Our target is a ferredoxin, or possibly a single domain of one. The site we are looking at combines loops with parts of neighboring helices, and it offers a mix of charged, polar and aromatic side chains.

Here is the target: MRDNLNPNTLFTTLNSTRAMSDRSARAILFAGGTGAASIVGIARRLALAGQRFELHNFARSGEHAPLHDEIDALRSHGAVYHYFDLPHELYAEKSAHAMSPARANTQVYCSGPPAFTDLIARQAREWVYASNVHTIAQGDRAA

And here is our starting design, a minibinder of 93 residues: GLRELIAEARRRLRELVEAAAGGSDRDKRELLEYLDRLIDELEGDPDASPASFYRTLKAFYKKAMELMPDDQEFLDDASDVFRRFKAAMRRLR

Modelled complex:
């Protein structure tokens, strides 16, 4: 099959993307390990409000990832991506790519160990307004 | 290919800057000149790659946010264009 990137077709596709992406504000959620519970709670609130989201779930091992099934169930309301069993250096690359490019008014929520949330916050500020970056304490009151 | 995507990025991003409701004519002119310089450097680079293209798009976005920080619709449109180019570049792999 030939790779046919017809300029008119590409242009039409990009214009259609603009129309779709102006419908609602997006939220990007980052769960690191034990931060999964807080992030699931936020995702459920967004789903109830009809707001679109992307959820990026990071854990060292898929076998022991917290709330894996609950997070997978969220696929009916938003995009869900899991990052398990990766070489150590790839985790930072994956989080950076998950955020890039983000709309400036995108809401970014992250929860997990301090090293994880510090990384996510630094990466998010490259794309979104700083006031839209939220670090959520693990085991919040709902727990 | 990659060369076609780079040419389309110049056209599409130029259109977005020209259509933006915010920003002064001076800021738009500065941003367009920056875009052209970035794309010219990339087009002249025999080692240009999807990674170098993505870094070019990021550099443009950072300048756009610097020059036109209050034009949220424009910045959002630019981010959406970058997302589509990111997807298109994956198909080249």
């Amino acid at each position: 099959m030939r790779d046919n990137l017809n300029p008119n077709t590409l242009f039409t596709t990009l214009n259609s993307t603009r129309a779709m992406s102006d419908r609602s504000a997006r939220a990007i959620l980052f769960a690191g390990g034990t931060g999964a519970a807080s992030i699931v709670g936020i995702a459920r609130r967004l789903a109830l409000a009809g707001q679109r989201f992307e959820l990026h779930n990071f854990a060292r091992s898929g076998e022991h990832a917290p709330l894996h099934d609950e997070i997978d169930a969220l696929r009916s309301h938003g995009a869900v991506y899991h990052y398990f069993d990766l070489p150590h250096e790839l985790y930072a690359e994956k989080s950076a790519h998950a955020m890039s490019p983000a709309r400036a008014n995108t809401q970014v929520y992250c929860s997990g160990p301090p090293a994880f949330t510090d990384l996510i916050a630094r990466q998010a500020r490259e794309w979104v307004y700083a006031s839209n970056v939220h670090t959520i304490a693990q085991g919040d009151r709902a727990a | 290919g990659l060369r076609e995507l780079i040419a389309e990025a110049r056209r599409r991003l130029r259109e977005l800057v020209e259509a933006a409701a915010g920003g002064s004519d001076r800021d738009k002119r500065e941003l367009l000149e920056y875009l052209d310089r970035l794309i010219d450097e990339l087009e002249g680079d025999p080692d240009a790659s999807p990674a170098s293209f993505y870094r070019t798009l990021k550099a443009f976005y950072k300048k756009a946010m610097e020059l036109m920080p209050d034009d949220q619709e424009f910045l959002d449109d630019a981010s959406d264009v970058f997302r589509r180019f990111k997807a298109a570049m994956r198909r080249l792999r």

Every structure and every effect on binding is a computed estimate, and none has been tested by experiment. Each round is compared with the best design so far, which we call the parent.

## Round 1: position 76

The Asp76→Asn replacement is predicted to greatly enhance affinity. The starting design cannot be placed reliably on the target, whereas Asn76, on the binder's fourth helix, hydrogen-bonds to the target's Asp22, Asn105 and Ala104 backbone and rests against Arg103. An amide can donate hydrogen bonds where a carboxylate cannot, and it probably also avoids repelling Asp22. This variant becomes the parent.

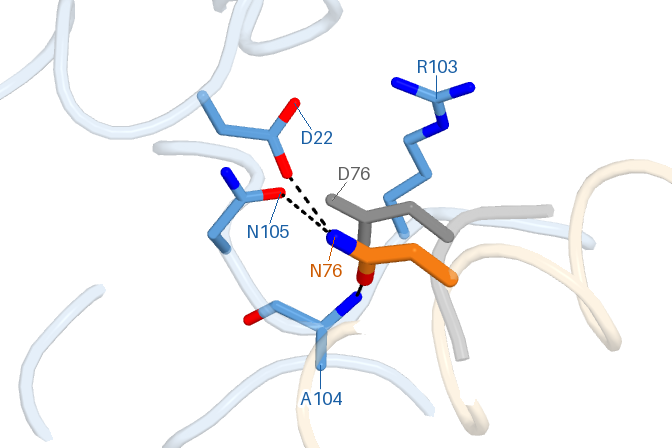
Asp76→Asn, with the old side chain gray, the new one orange, and target residues Asp22, Arg103, Ala104 and Asn105 blue. These views use one predicted model apiece and draw its polar contacts as dashes; the description keeps to bonds found in a majority of the models.

## Round 2: positions 54, 84 and 85

For Tyr54→Phe, Arg84→Asp and Phe85→Tyr together, the computed result is tighter binding. On the binder's third helix, Tyr54 hydrogen-bonds to the target's Ser100, while Phe54 nestles against Ser100, Pro101 and Trp127. Positions 84 and 85 make no lasting contact before or after. Better nonpolar packing is plausible, though we cannot separate the replacements. All three carry forward.

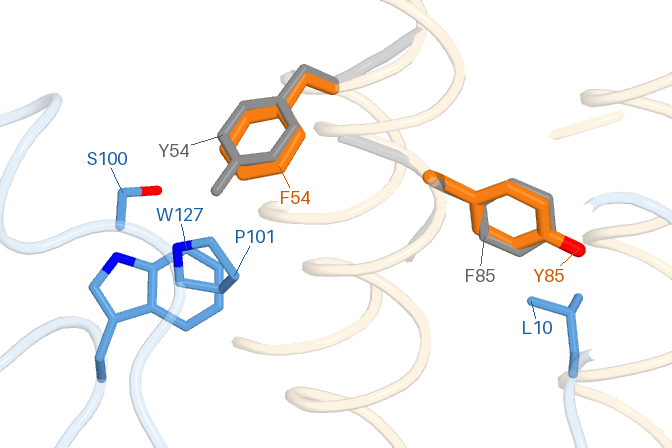
Tyr54→Phe and Phe85→Tyr with target Leu10, Ser100, Pro101 and Trp127, the old binder overlaid on the new pose.

## Round 3: position 80

The predicted effect of Asp80→Trp, judged against the parent, is a large reduction in binding. Asp80, on helix 4, forms a salt bridge with the target's Arg103; with tryptophan, no dependable pose emerges. Lost charge and added bulk may both matter. We keep aspartate.

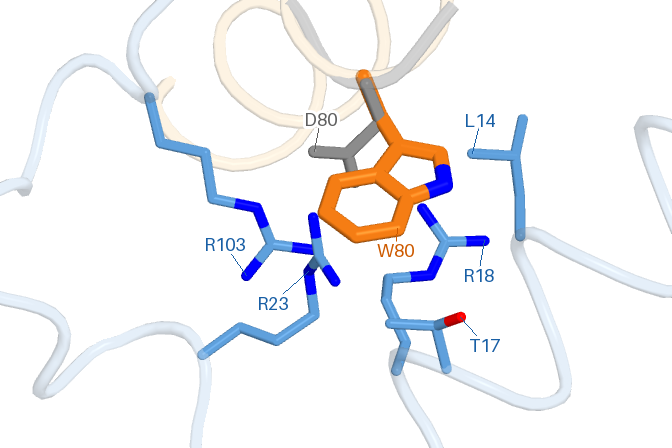
Asp80→Trp laid onto the parent's pose, with target residues including Arg18, Arg23 and Arg103.

## Round 4: positions 61, 72 and 75

Here we model Tyr61→Met, Gln72→Asn and Leu75→Tyr, and they appear to impair binding severely. In the parent, Tyr61 on helix 3 lies against the target's Trp127 and hydrogen-bonds to its backbone. On helix 4, Gln72 touches the target's Asn105 and Tyr129, and Leu75 touches Ala104 and Tyr129. The variant has no reliable placement, so we cannot assign blame. The parent stays.

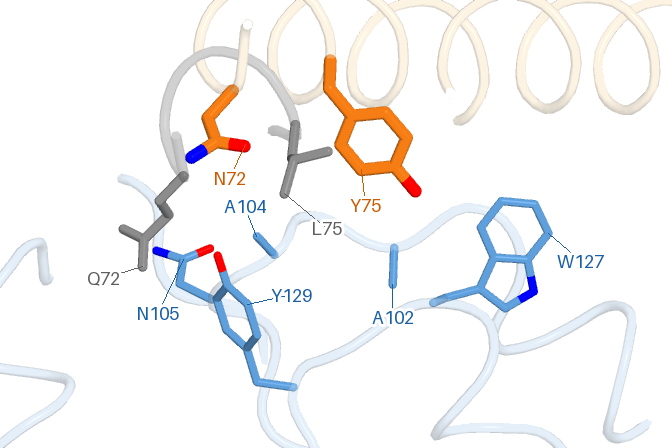
Leu75→Tyr and Gln72→Asn, with target residues including Ala104, Asn105 and Tyr129.

## Round 5: positions 12 and 58

The Arg12→Tyr and Lys58→Ala replacements reduce predicted affinity. Lys58, on helix 3, pairs with the target's Glu126 and lies along Trp127; alanine keeps only the tryptophan contact. Tyr12, on helix 1, newly reaches the target's Phe11, and the binder's Asp84 meets target Leu14, but these additions apparently cannot make up for the salt bridge. Neither replacement is kept.

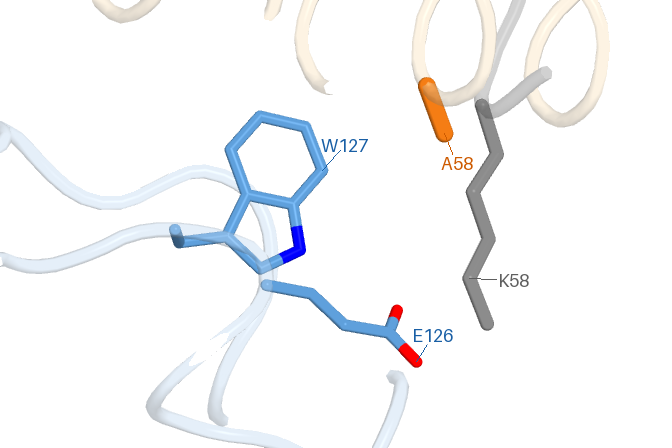
Lys58→Ala with target Glu126 and Trp127.

## Round 6: positions 72, 79 and 83

For Gln72→Ala, Ser79→Ala and Arg83→Ala, we compute weaker binding. Position 72 keeps the target's Tyr129 but loses Asn105, and the binder's Asn76 loses its hydrogen bond to that asparagine. Position 79 gives up its bond to the target's Ala102 backbone. Removing Arg83 takes a positive charge away from the target's Arg26 and Arg103, but the polar losses seem to outweigh any relief. The parent stands.

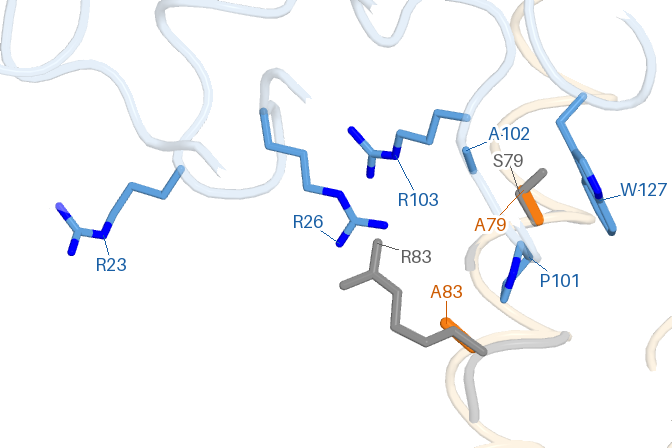
Ser79→Ala and Arg83→Ala, with target residues including Arg26, Pro101, Ala102 and Arg103.

## Round 7: position 80

Against the parent, the modeled effect of Asp80→Glu is a reduction in binding. The salt bridge to the target's Arg103 survives, but the binder shifts. Charge alone seems insufficient, and the shorter acid may fit the spacing better. Aspartate stays.

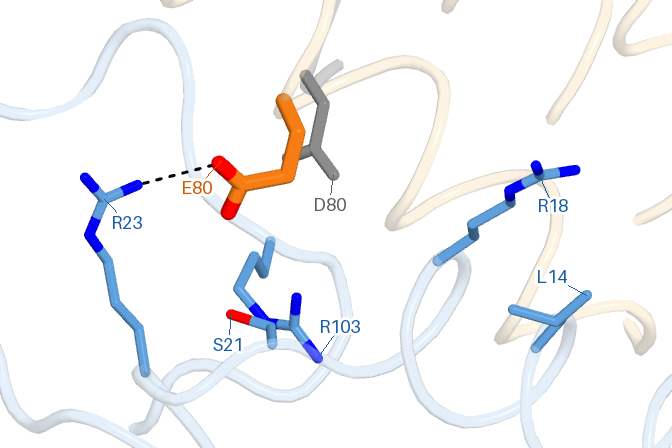
Asp80→Glu, with target residues including Arg23 and Arg103.

## Round 8: position 72

This time we model Gln72→Arg, and it appears to impair binding. Both side chains rest against the target's Asn105 and Tyr129, so the contacts do not explain the difference. We retain glutamine.

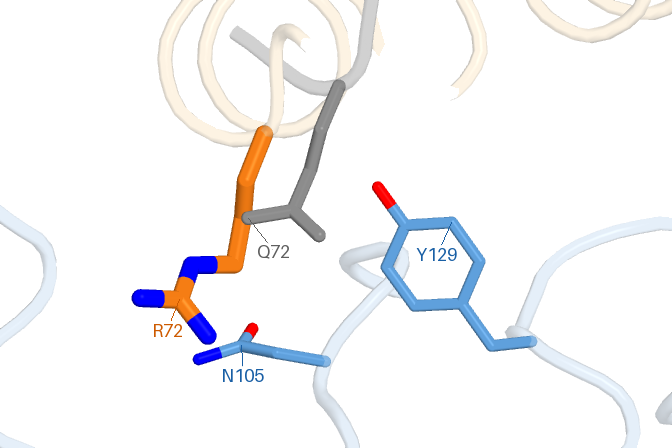
Gln72→Arg with target Asn105 and Tyr129.

## Round 9: positions 54, 61 and 72

The Phe54→Met, Tyr61→His and Gln72→Lys replacements are expected to reduce affinity sharply. Met54 has no persistent contact, His61 touches the target's Trp127 without the backbone hydrogen bond, and Lys72 loses target Tyr129. The binder's Lys58 and Leu75 also come away from Trp127 and Ala104, respectively. The damage looks widely spread, and we keep none of the three.

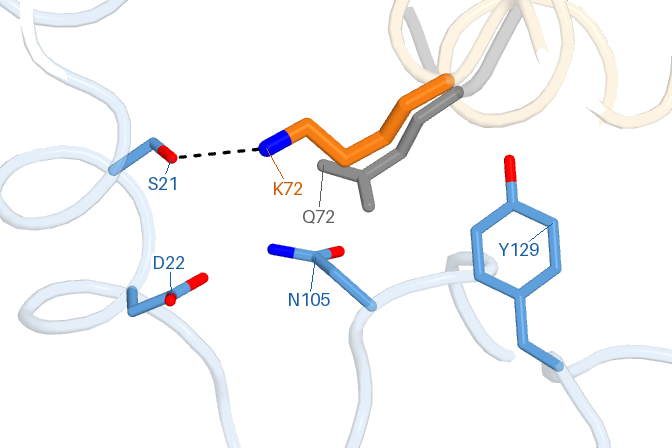
Gln72→Lys with target Ser21, Asp22, Asn105 and Tyr129, the old binder overlaid on the new pose.

## Round 10: position 61

The predicted effect of Tyr61→Arg, relative to the parent, is about neutral. Arginine preserves both the packing against the target's Trp127 and the bond to its backbone, although the pose moves and the binder's Phe54 leaves target Pro101. The flat guanidinium group may stand in for the ring. With no clear gain, tyrosine remains.

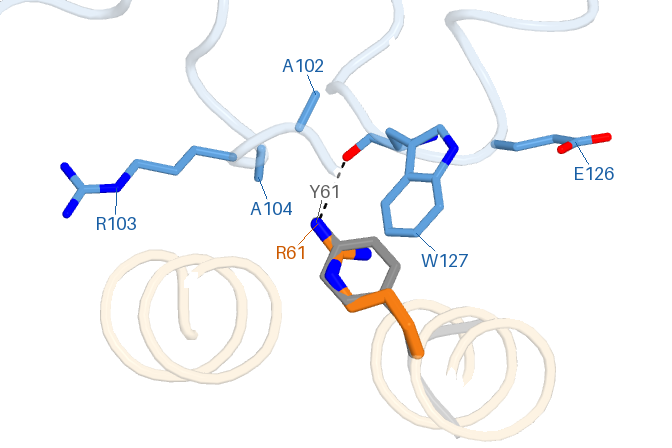
Tyr61→Arg, with target residues including Glu126 and Trp127.

## Round 11: position 86

When Lys86→Pro is modeled, it appears to impair binding greatly. Lys86, on helix 4, hydrogen-bonds to the target's His97 side chain and to the backbone of His97 and Ser100. Proline only leans on target Pro101, and the binder moves. Proline cannot donate these bonds and may also distort the helix. We keep lysine.

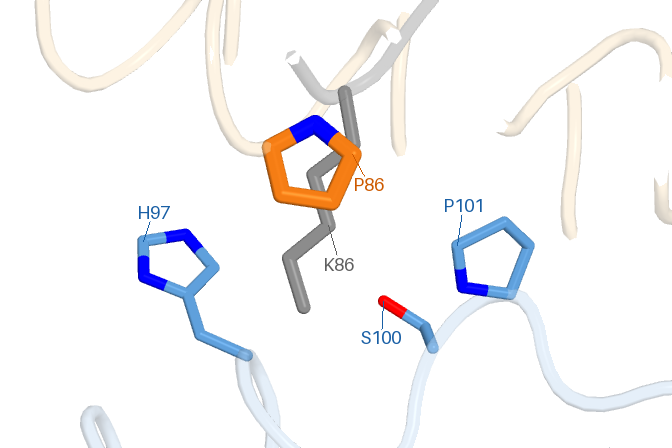
Lys86→Pro with target His97, Ser100 and Pro101, the old binder overlaid on the new pose.

## Round 12: positions 79 and 85

The Ser79→Tyr and Tyr85→Ile replacements greatly reduce predicted affinity. In the parent, Ser79 bonds to the target's Ala102 backbone and sits against Arg103, while Tyr85 has no regular partner. The variant finds no convincing pose. Crowding at 79 is a reasonable guess, though it is not tested alone. The parent is unchanged.

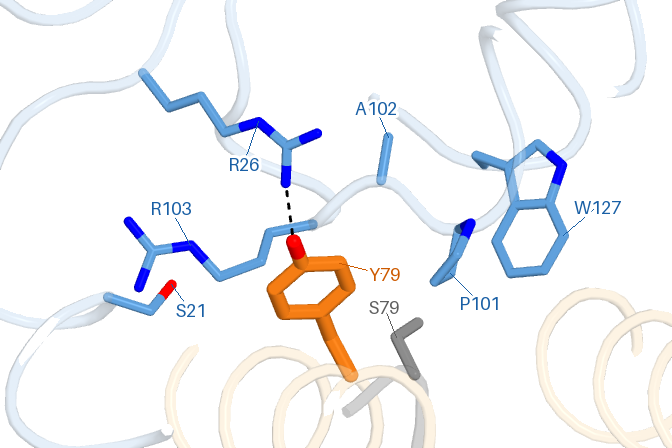
Ser79→Tyr, with target residues including Pro101, Ala102 and Arg103.

## Round 13: positions 82 and 83

For Phe82→Ile with Arg83→Ala, both on helix 4, the computation gives tighter binding. Isoleucine keeps phenylalanine's contacts with the target's Pro101 and Trp127. Alanine settles against Pro101 and removes a positive charge near the target's Arg26 and Arg103, while the binder's Ser79 gains a bond to the Arg103 backbone. Less repulsion and a closer fit may both contribute. Unlike round 6, this variant retains Gln72 and Ser79. It becomes the parent.

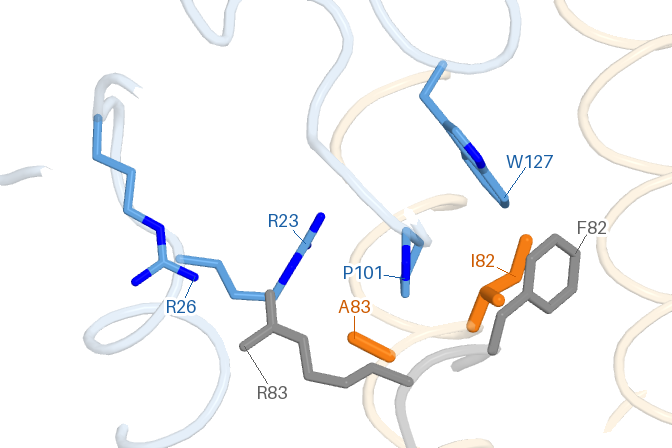
Phe82→Ile and Arg83→Ala with target Arg23, Arg26, Pro101 and Trp127.

## Round 14: positions 54, 65 and 83

Judged against this parent, Phe54→Val, Met65→Arg and Ala83→Ile bring a large predicted reduction in binding. Val54 loses the ring's contacts, Arg65 trades the target's Tyr129 for the Trp127 backbone, and Ile83 still touches target Pro101. As the pose changes, the binder's Ile82 leaves Trp127, and its Lys62 takes over Lys58's salt bridge to target Glu126. Nothing carries forward.

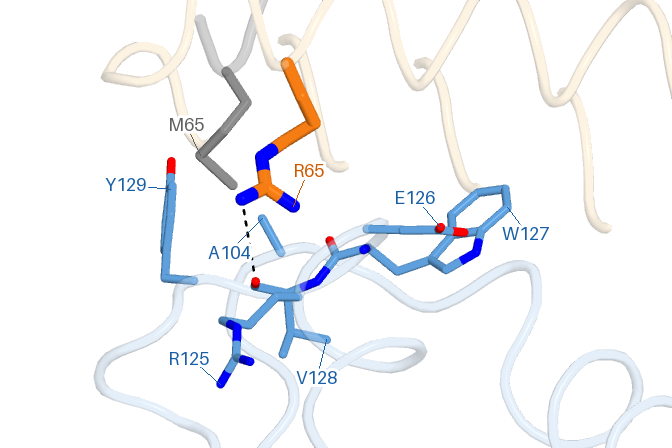
Met65→Arg, with target residues including Glu126, Trp127 and Tyr129.

## Round 15: position 65

Modeled alone, Met65→Arg appears to leave binding essentially unaffected. This helix 3 position exchanges packing against the target's Tyr129 for hydrogen bonds to the backbone of Trp127 and Val128, apparently an even trade. The loss in round 14 therefore probably involves the other replacements. Methionine stays.

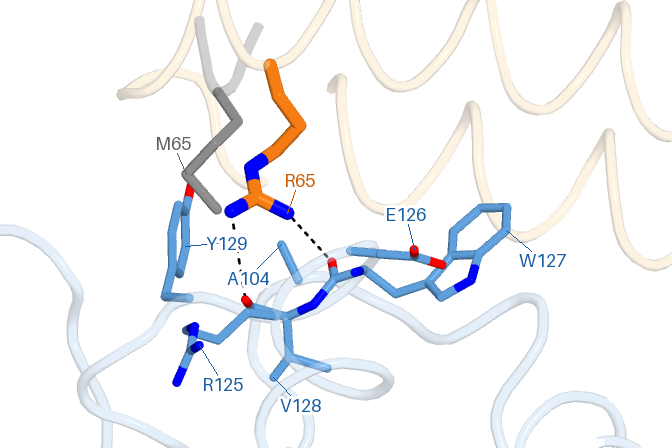
Met65→Arg, with target residues including Trp127, Val128 and Tyr129.

## Round 16: position 61

The Tyr61→Val replacement is predicted to reduce affinity greatly. Valine still touches the target's Trp127, but its side chain cannot hydrogen-bond. The binder's Phe54 also loses target Ser100 and Pro101, and its Met65 loses Tyr129, suggesting that position 61 helps seat the whole helix. We keep tyrosine.

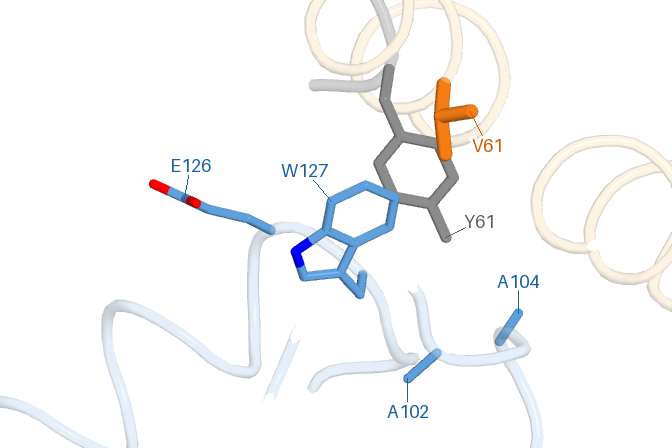
Tyr61→Val with target Ala102, Ala104, Glu126 and Trp127.

## Round 17: position 61

For Tyr61→Lys, the computed outcome is much weaker binding. Like arginine, lysine keeps both kinds of contact with the target's Trp127, so these do not explain the drop. The binder's Ser79 loses its bond to target Arg103, but that also happens in the neutral round 15. Perhaps this position needs a broad, flat group, which lysine lacks. The parent stands.

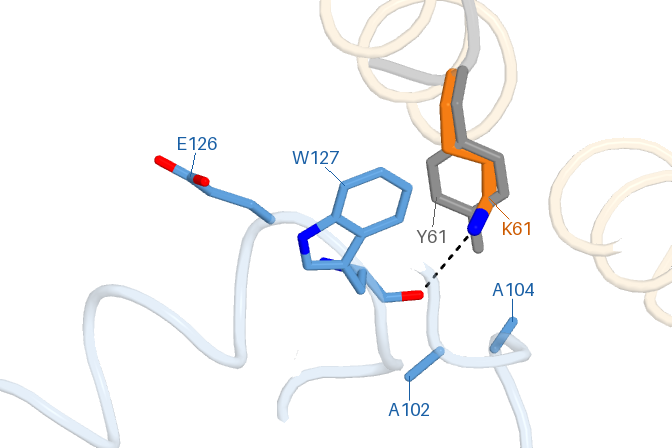
Tyr61→Lys with target Ala102, Ala104, Glu126 and Trp127.

## What the predictions favor

The best design is the one from round 13, predicted to bind far better than the start. It carries Tyr54→Phe, Asp76→Asn, Phe82→Ile, Arg83→Ala, Arg84→Asp and Phe85→Tyr.

Here is its sequence: GLRELIAEARRRLRELVEAAAGGSDRDKRELLEYLDRLIDELEGDPDASPASFFRTLKAFYKKAMELMPDDQEFLNDASDVIADYKAAMRRLR

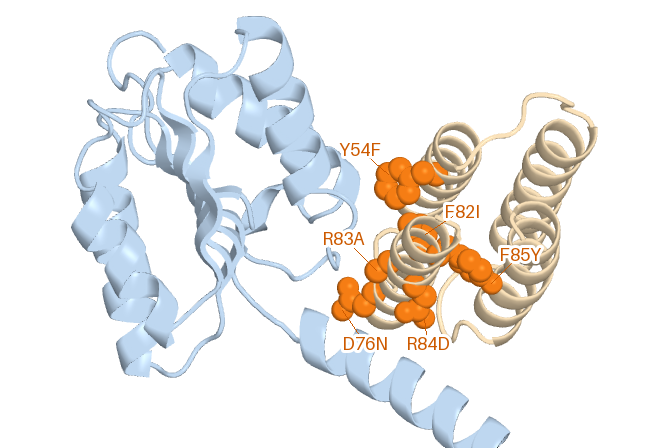
The final complex, with the target pale blue, the binder pale orange, and side chains that differ from the start as orange spheres.

So what does this target want? Along the binder's helix 4, the predictions favor compact polar side chains facing the target's loop from Ala102 to Asn105: asparagine at 76, serine at 79, and aspartate at 80, which in the best design pairs with target Arg23 and Arg103. On one side, the binder's Gln72 and Leu75 cover target Tyr129. On the other, its nonpolar Ile82 and Ala83 meet Pro101, and its Lys86 bonds to the target backbone.

On helix 3, they favor surrounding the target's Trp127 with phenylalanine at 54, a lysine at 58 that also reaches target Glu126, and a long, flat hydrogen-bond donor at 61, either tyrosine or arginine. Position 65 accepts methionine or arginine.

They argue against aspartate at 76, larger residues at 80, valine or lysine at 61, arginine at 72 and proline at 86. Less certainly, because those replacements come in groups, they also discourage bulk at 79, losing the ring at 54, and a positive charge at 83 beside the target's arginines.